# Changing a nanobody against a Pseudomonas DUF2513 protein

The target, a DUF2513 domain-containing protein from Pseudomonas: MKRDWELVREILLDIEALDKGHHFFPHRIENHSSDSVSYHLHLLEQAGLVECADHRPLSGELVRIGKALTLTGHDLLDLIRDENLWVLKKAFLTEHLGGITIDALKTTMALYPSDSGASFNVSRHAQNDAVFN

The starting nanobody (VHH): QVQLQESGGGLVQAGGSLRLSCAASGSTSGIQIMGWYRQAPGKQRELVAHSSNDGWTRYADSVKGRFTISRDNAKNTVYLQMNSLKPEDTAVYYCNAIALVTPNTLEDYWGQGTQVTVSS

Numbering runs sequentially along each chain, without an antibody scheme. All structures and binding outcomes here were computed, and none were measured.

The site had two parts. The binder's CDR1 and CDR2 met the target's G21, H22, H23 and F25 in a loop, plus helical H27 and R28. CDR3 ran along the target's A53–R56 strand and reached I65 and K67.

## 1. L106K

L106K may have rendered the binder less potent than the starting design. Its CDR3 leucine had rested against target F25, A53, H55 and I65, with backbone hydrogen bonding to target D54. The mutant could not be placed reliably, probably because this largely nonpolar patch offered little to offset burying a charge.

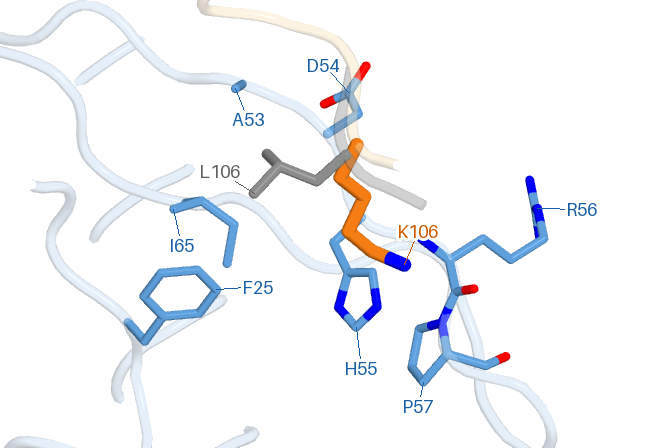
L106K overlaid on the earlier pose near target F25, H55 and I65, with the old side chain gray, the new orange and target residues blue. These views use one predicted model apiece and draw its polar contacts as dashes; the text counts only contacts that most of the models share.

## 2. I33S, D54T, L100T

Benchmarked against the running best, this mutant ranked lower for predicted binding. Binder I33 had touched target F25, binder L100 had touched target H23, and binder D54 had formed a salt bridge with target R28. No dependable pose emerged, and the loss of either nonpolar surface or charge could have contributed.

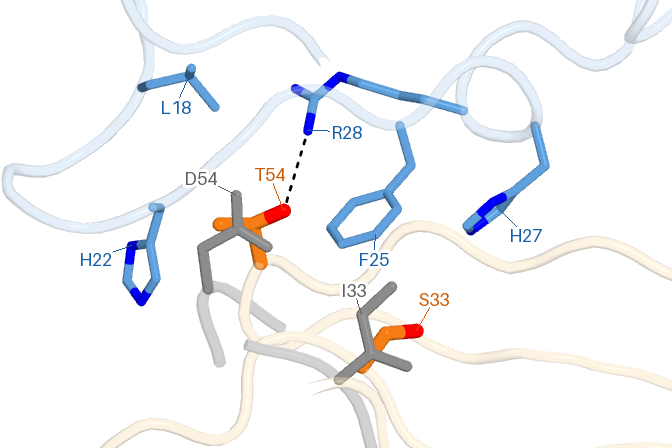
D54T and I33S near target H22, F25 and R28.

## 3. T57S

The modelled T57S complex bound more tightly than the running best, and the change was kept. The CDR2 threonine had only grazed target E30, and serine made no lasting contact. Neighboring binder W56 gained contact with target F25, so the benefit may have been indirect.

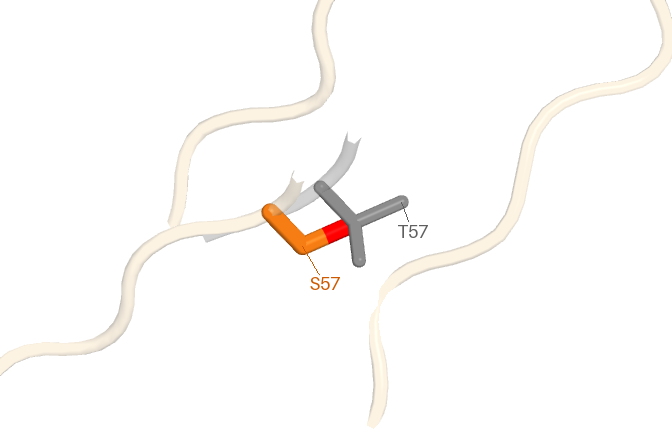
T57S, with no target residue close enough to draw.

## 4. D54K, P103F, T105H

Set against the running best, this mutant's predicted binding was far inferior. Its position on the target was unresolved. Lysine replaced the binder's acidic partner for target R28, plausibly causing repulsion. However, the other changes added bulky rings to CDR3 near target K67 and A53, so the blame could not be assigned.

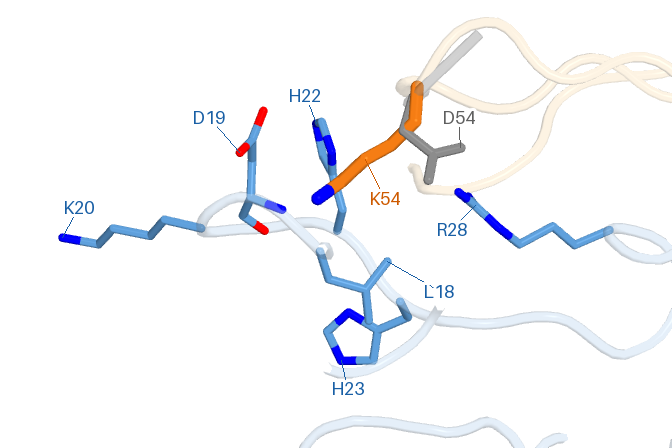
D54K overlaid on the earlier pose near target D19, H22 and R28.

## 5. I33Y, W56Y, N104D, L106F

These changes may have made the binder far less potent than the running best. Binder I33, W56 and L106 had all touched target F25, while binder N104 had hydrogen-bonded to target D54 and K67. Reshaping so much around one ring may explain why no convincing complex appeared.

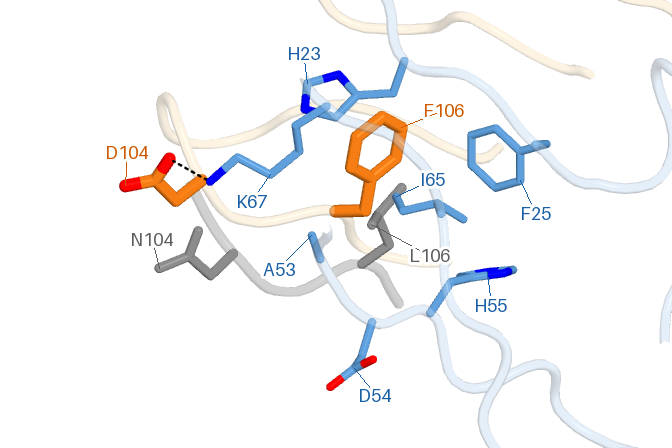
L106F and N104D near target F25, D54 and K67.

## 6. N53S, R58L, P103E

This mutant ranked about equally with the running best for predicted binding and was not adopted. Binder S53 hydrogen-bonded to target H22 instead of the G21 backbone, binder L58 touched target H27 and E30, and binder E103 only brushed target K67. Binder D54 lost its salt bridge and sat near the like-charged target D19. Gains and losses perhaps cancelled.

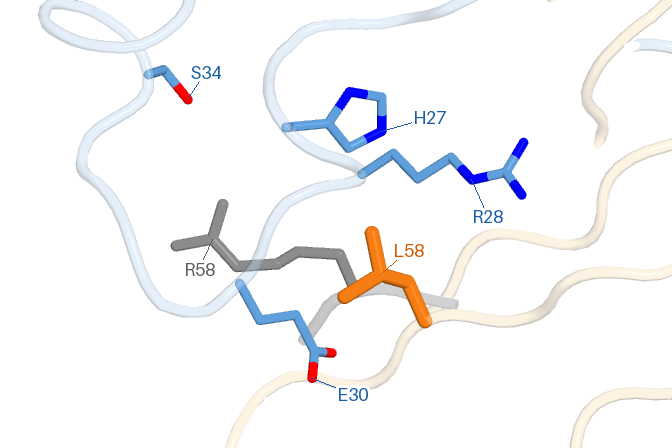
R58L near target H27, R28 and E30.

## 7. D54N, R58H, L106M

The complex was predicted to bind far less tightly than the running best, and its geometry was uncertain. The binder gave up its charge opposite target R28, shortened the side chain lying on target H27, and swapped branched leucine for flexible methionine beside target I65. Each change looked conservative, but together they altered both parts of the interface.

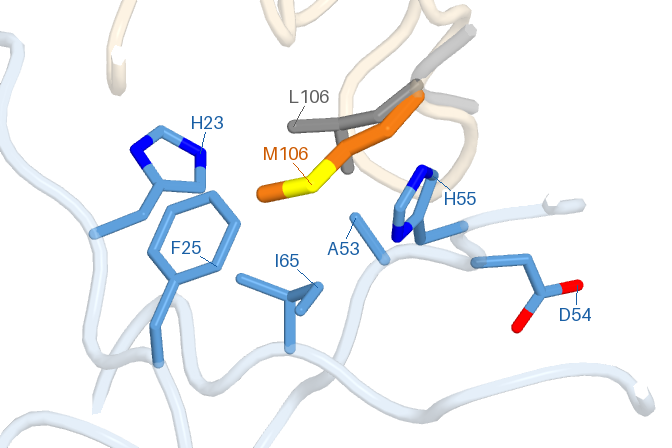
L106M overlaid on the earlier pose near target F25, H55 and I65.

## 8. Q32N, S57T, R58H, L100Q

Compared with the running best, this mutant's computed binding was inferior. Binder N32 held target H23 but lacked glutamine's backbone bonds and F25 contact. Binder H58 moved from target H27 to E30, while binder T57 and Q100 made only glancing contacts. Binder W56 and L106 also left target F25, so uncovering that ring may have been costly.

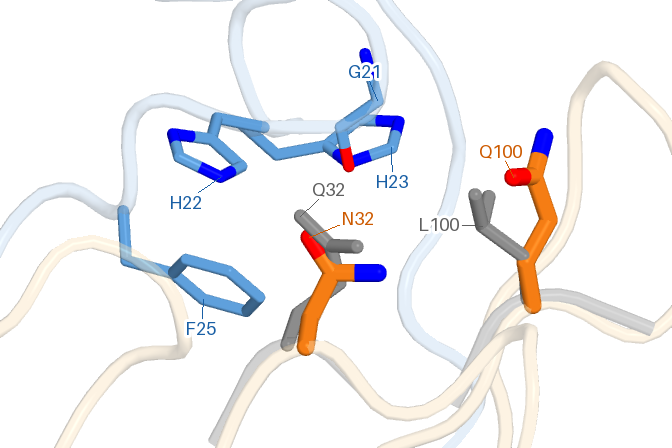
Q32N and L100Q near target G21, H23 and F25.

## 9. Q32N, L100Q, P103E

This combination may have rendered the binder more potent, and it became the running best. Here binder N32 preserved glutamine's contacts with target G21, H23 and F25, although binder Q100 only skimmed the loop. Binder E103 formed a salt bridge with target K67, and binder H50 gained a hydrogen bond to target H27.

The charge pairing was a plausible contributor, but each change had already appeared in a mutant that brought no gain, so context evidently mattered.

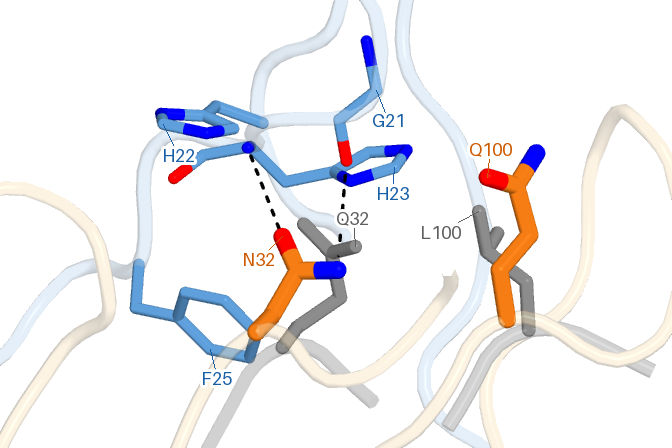
Q32N and L100Q beside target G21, H22, H23 and F25.

## 10. I33Y

Benchmarked against the running best, I33Y ranked far lower for predicted binding. The CDR1 tyrosine kept the target F25 contact, reached H22 and hydrogen-bonded to the H23 backbone. However, neighboring binder N32 stopped resting against target H23 and F25. The larger ring may have crowded it out, though the contacts did not fully explain so large a drop.

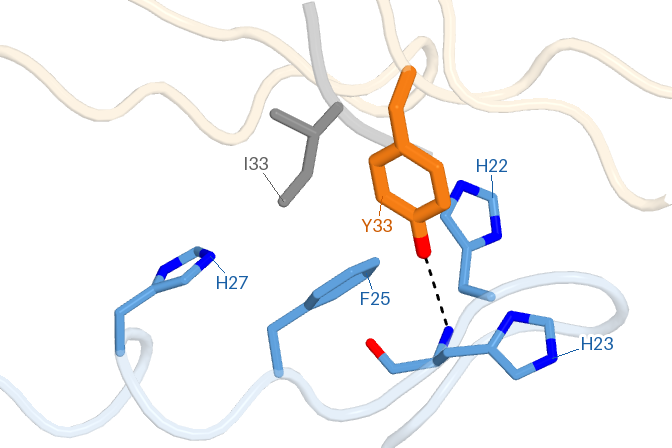
I33Y near target H22, H23 and F25.

## 11. D54N, W56Y, R58Y, T105S

The modelled complex bound far less tightly than the running best, with no trustworthy pose. Binder D54, W56 and R58 had together covered target H22, F25, H27 and R28, and binder T105 had touched target R56. Tyrosine offers less surface than tryptophan and lacks arginine's flexible reach, which may have spoiled CDR2's fit.

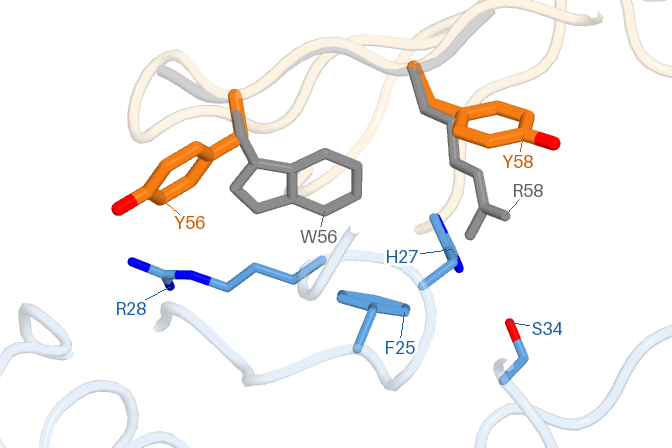
R58Y and W56Y overlaid on the earlier pose near target F25, H27 and R28.

## 12. R58K, N104Y, L106I, D108G

Next to the running best, predicted binding was far inferior, and the binder's placement was unclear. Binder N104 and L106 had paired with the target strand through their backbones, which the new side chains may have disturbed. Glycine also removed the binder side chain bonded to target H55, while lysine changed the group facing target H27.

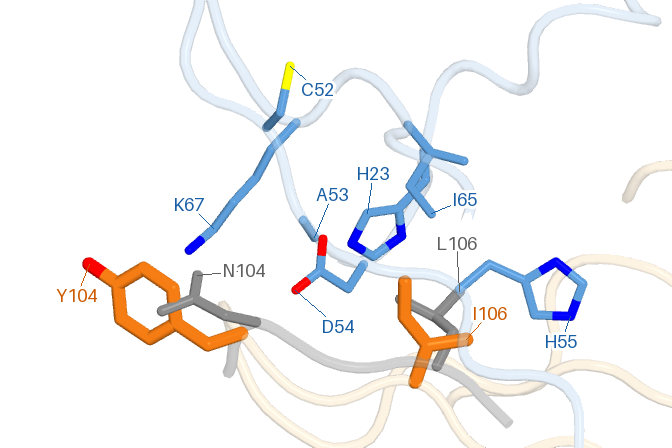
L106I and N104Y overlaid on the earlier pose near target D54, I65 and K67.

## 13. I98L, N104D, L106S

These changes may have left the binder far less potent than the running best. Binder I98 had lain against target F25 and H55, and binder L106 against target H23 and I65. Aspartate could in principle pair with target K67, but no reliable complex formed, perhaps because serine stripped away nonpolar surface.

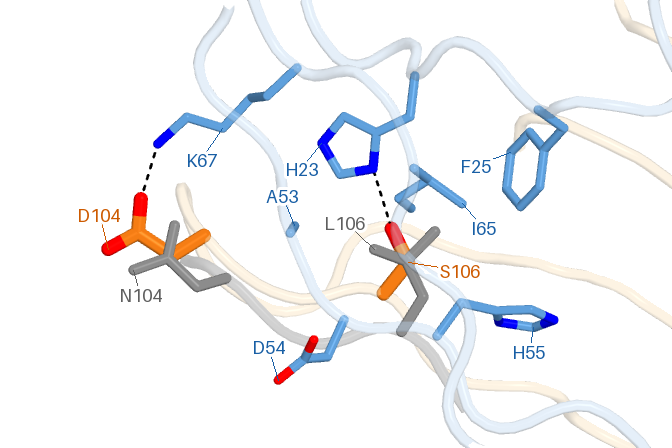
L106S and N104D near target H23, I65 and K67.

## 14. D54N, E103T, L106F, D108T

This mutant ranked far below the running best for predicted binding, without a settled pose. It removed the binder's acidic partners for target R28, K67 and H55 and put a larger ring beside target I65. Weaker charge pairing or crowding could have been responsible.

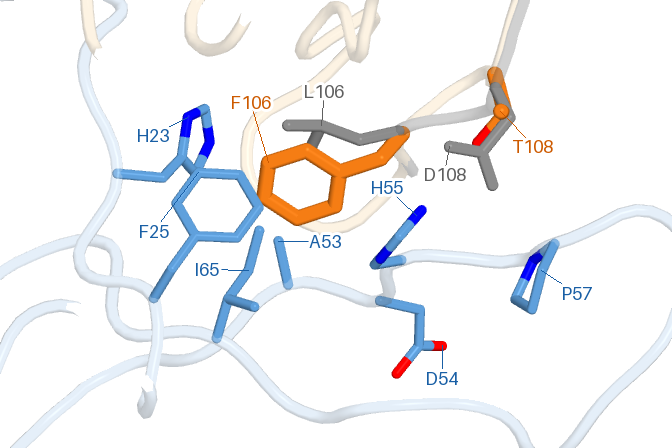
L106F and D108T overlaid on the earlier pose near target F25, H55 and I65.

## 15. H50Y, D54S, N104T, D108S

The complex was computed to bind far less tightly than the running best, and its arrangement was doubtful. The original binder residues had made polar contacts with target H27, R28, K67 and H55, respectively. Every replacement carried a hydroxyl, but hydrogen bonds need the right reach and angle, which these may have lacked.

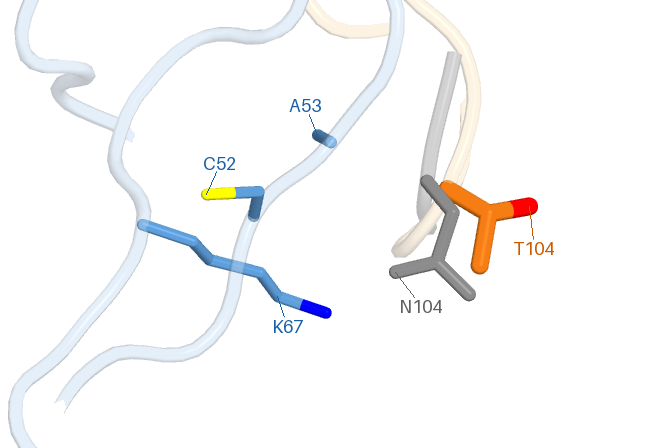
N104T overlaid on the earlier pose near target C52, A53 and K67.

## 16. N53S, D54Q, S57T, V101A

Set against the running best, this mutant's predicted binding was superior, and all its changes were kept. Binder S53 hydrogen-bonded to target H22, where asparagine had only touched it. Binder Q54 gave up the target R28 salt bridge and lay against D19 and H22. A long, neutral side chain may have suited a spot between opposite charges, though no mutant isolated it. Binder T57 and A101 made no persistent contact.

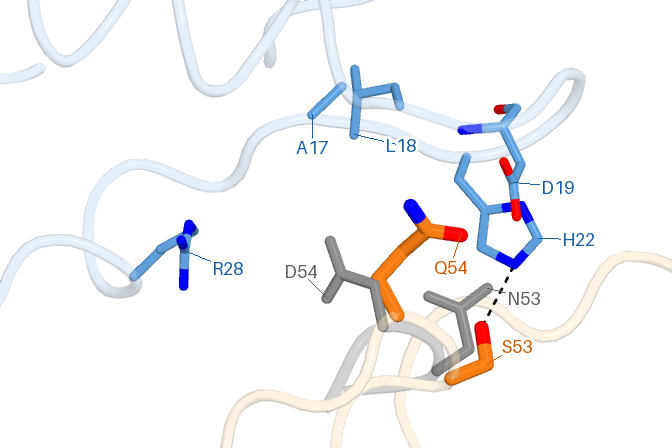
D54Q and N53S near target D19, H22 and R28.

## 17. S53G, R58Y, I98D

These changes may have rendered the binder far less potent than the running best, and no credible pose was found. Glycine removed the hydroxyl bonded to target H22, and tyrosine removed the arginine now paired with target E30. Aspartate put a charge where binder I98 had met target F25 and H55, probably a poor match for that surface.

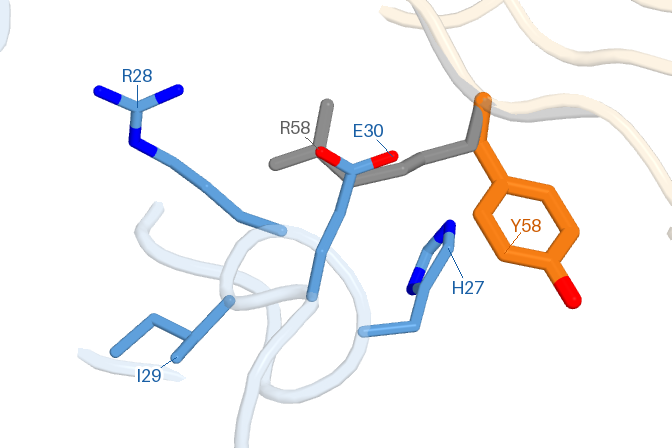
R58Y overlaid on the earlier pose near target H27 and E30.

## 18. H50W, R58S, N104S

Benchmarked against the running best, this mutant ranked far lower for predicted binding and could not be positioned with confidence. Binder H50 and R58 had engaged target H27 and E30, while binder N104 had held target K67. Tryptophan may have been too bulky, or the serines too short.

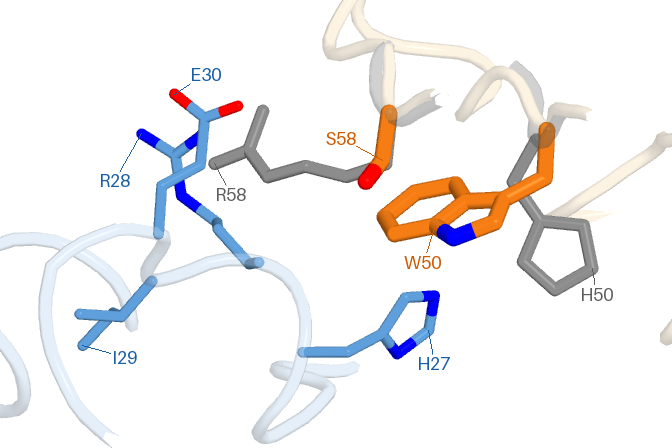
R58S and H50W overlaid on the earlier pose near target H27 and E30.

## The final design

The best design overall was mutant 16: QVQLQESGGGLVQAGGSLRLSCAASGSTSGINIMGWYRQAPGKQRELVAHSSSQGWTRYADSVKGRFTISRDNAKNTVYLQMNSLKPEDTAVYYCNAIAQATENTLEDYWGQGTQVTVSS

It carried Q32N, N53S, D54Q, L100Q, V101A and P103E, with T57S having been reversed. Its predicted binding ranked far above the start, and the modelled interface was moderately confident.

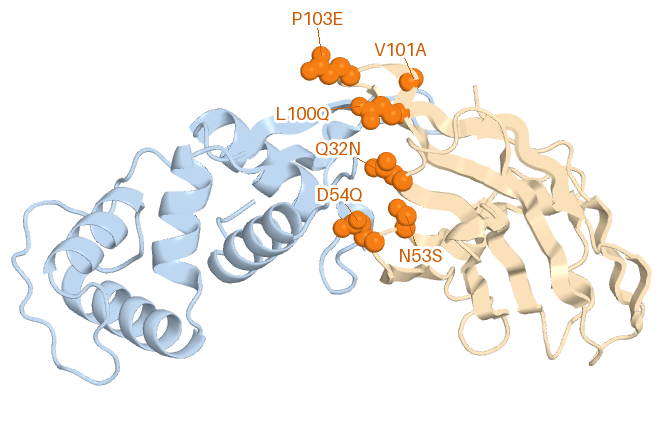
The final complex, with the target pale blue, the binder pale orange and changed side chains as orange spheres.

## What this target wanted

The predictions favored nonpolar cover for target F25 from binder I33, W56, I98 and L106. In CDR3, they favored N104 and L106 pairing backbone to backbone with the target strand, N104 bonding to target K67, and D108 to target H55. Glutamate suited binder position 103, although only a backbone bond to target K67 remained in the final model.

Around the target's G21–H23 loop, they favored neutral polar residues: binder N32, S53 and Q54. The salt bridge to target R28 was dispensable. Binder H50 and R58 supplied polar partners for target H27 and E30, though leucine at 58 was tolerated in one combination.

The clearest things to avoid were lysine at binder 106 and tyrosine at binder 33, each of which lowered predicted binding alone. Every mutant that replaced binder W56, I98, N104, L106 or D108 also fared worse, but nearly all carried several changes, so the predictions favored keeping these residues as a group without showing that each was essential.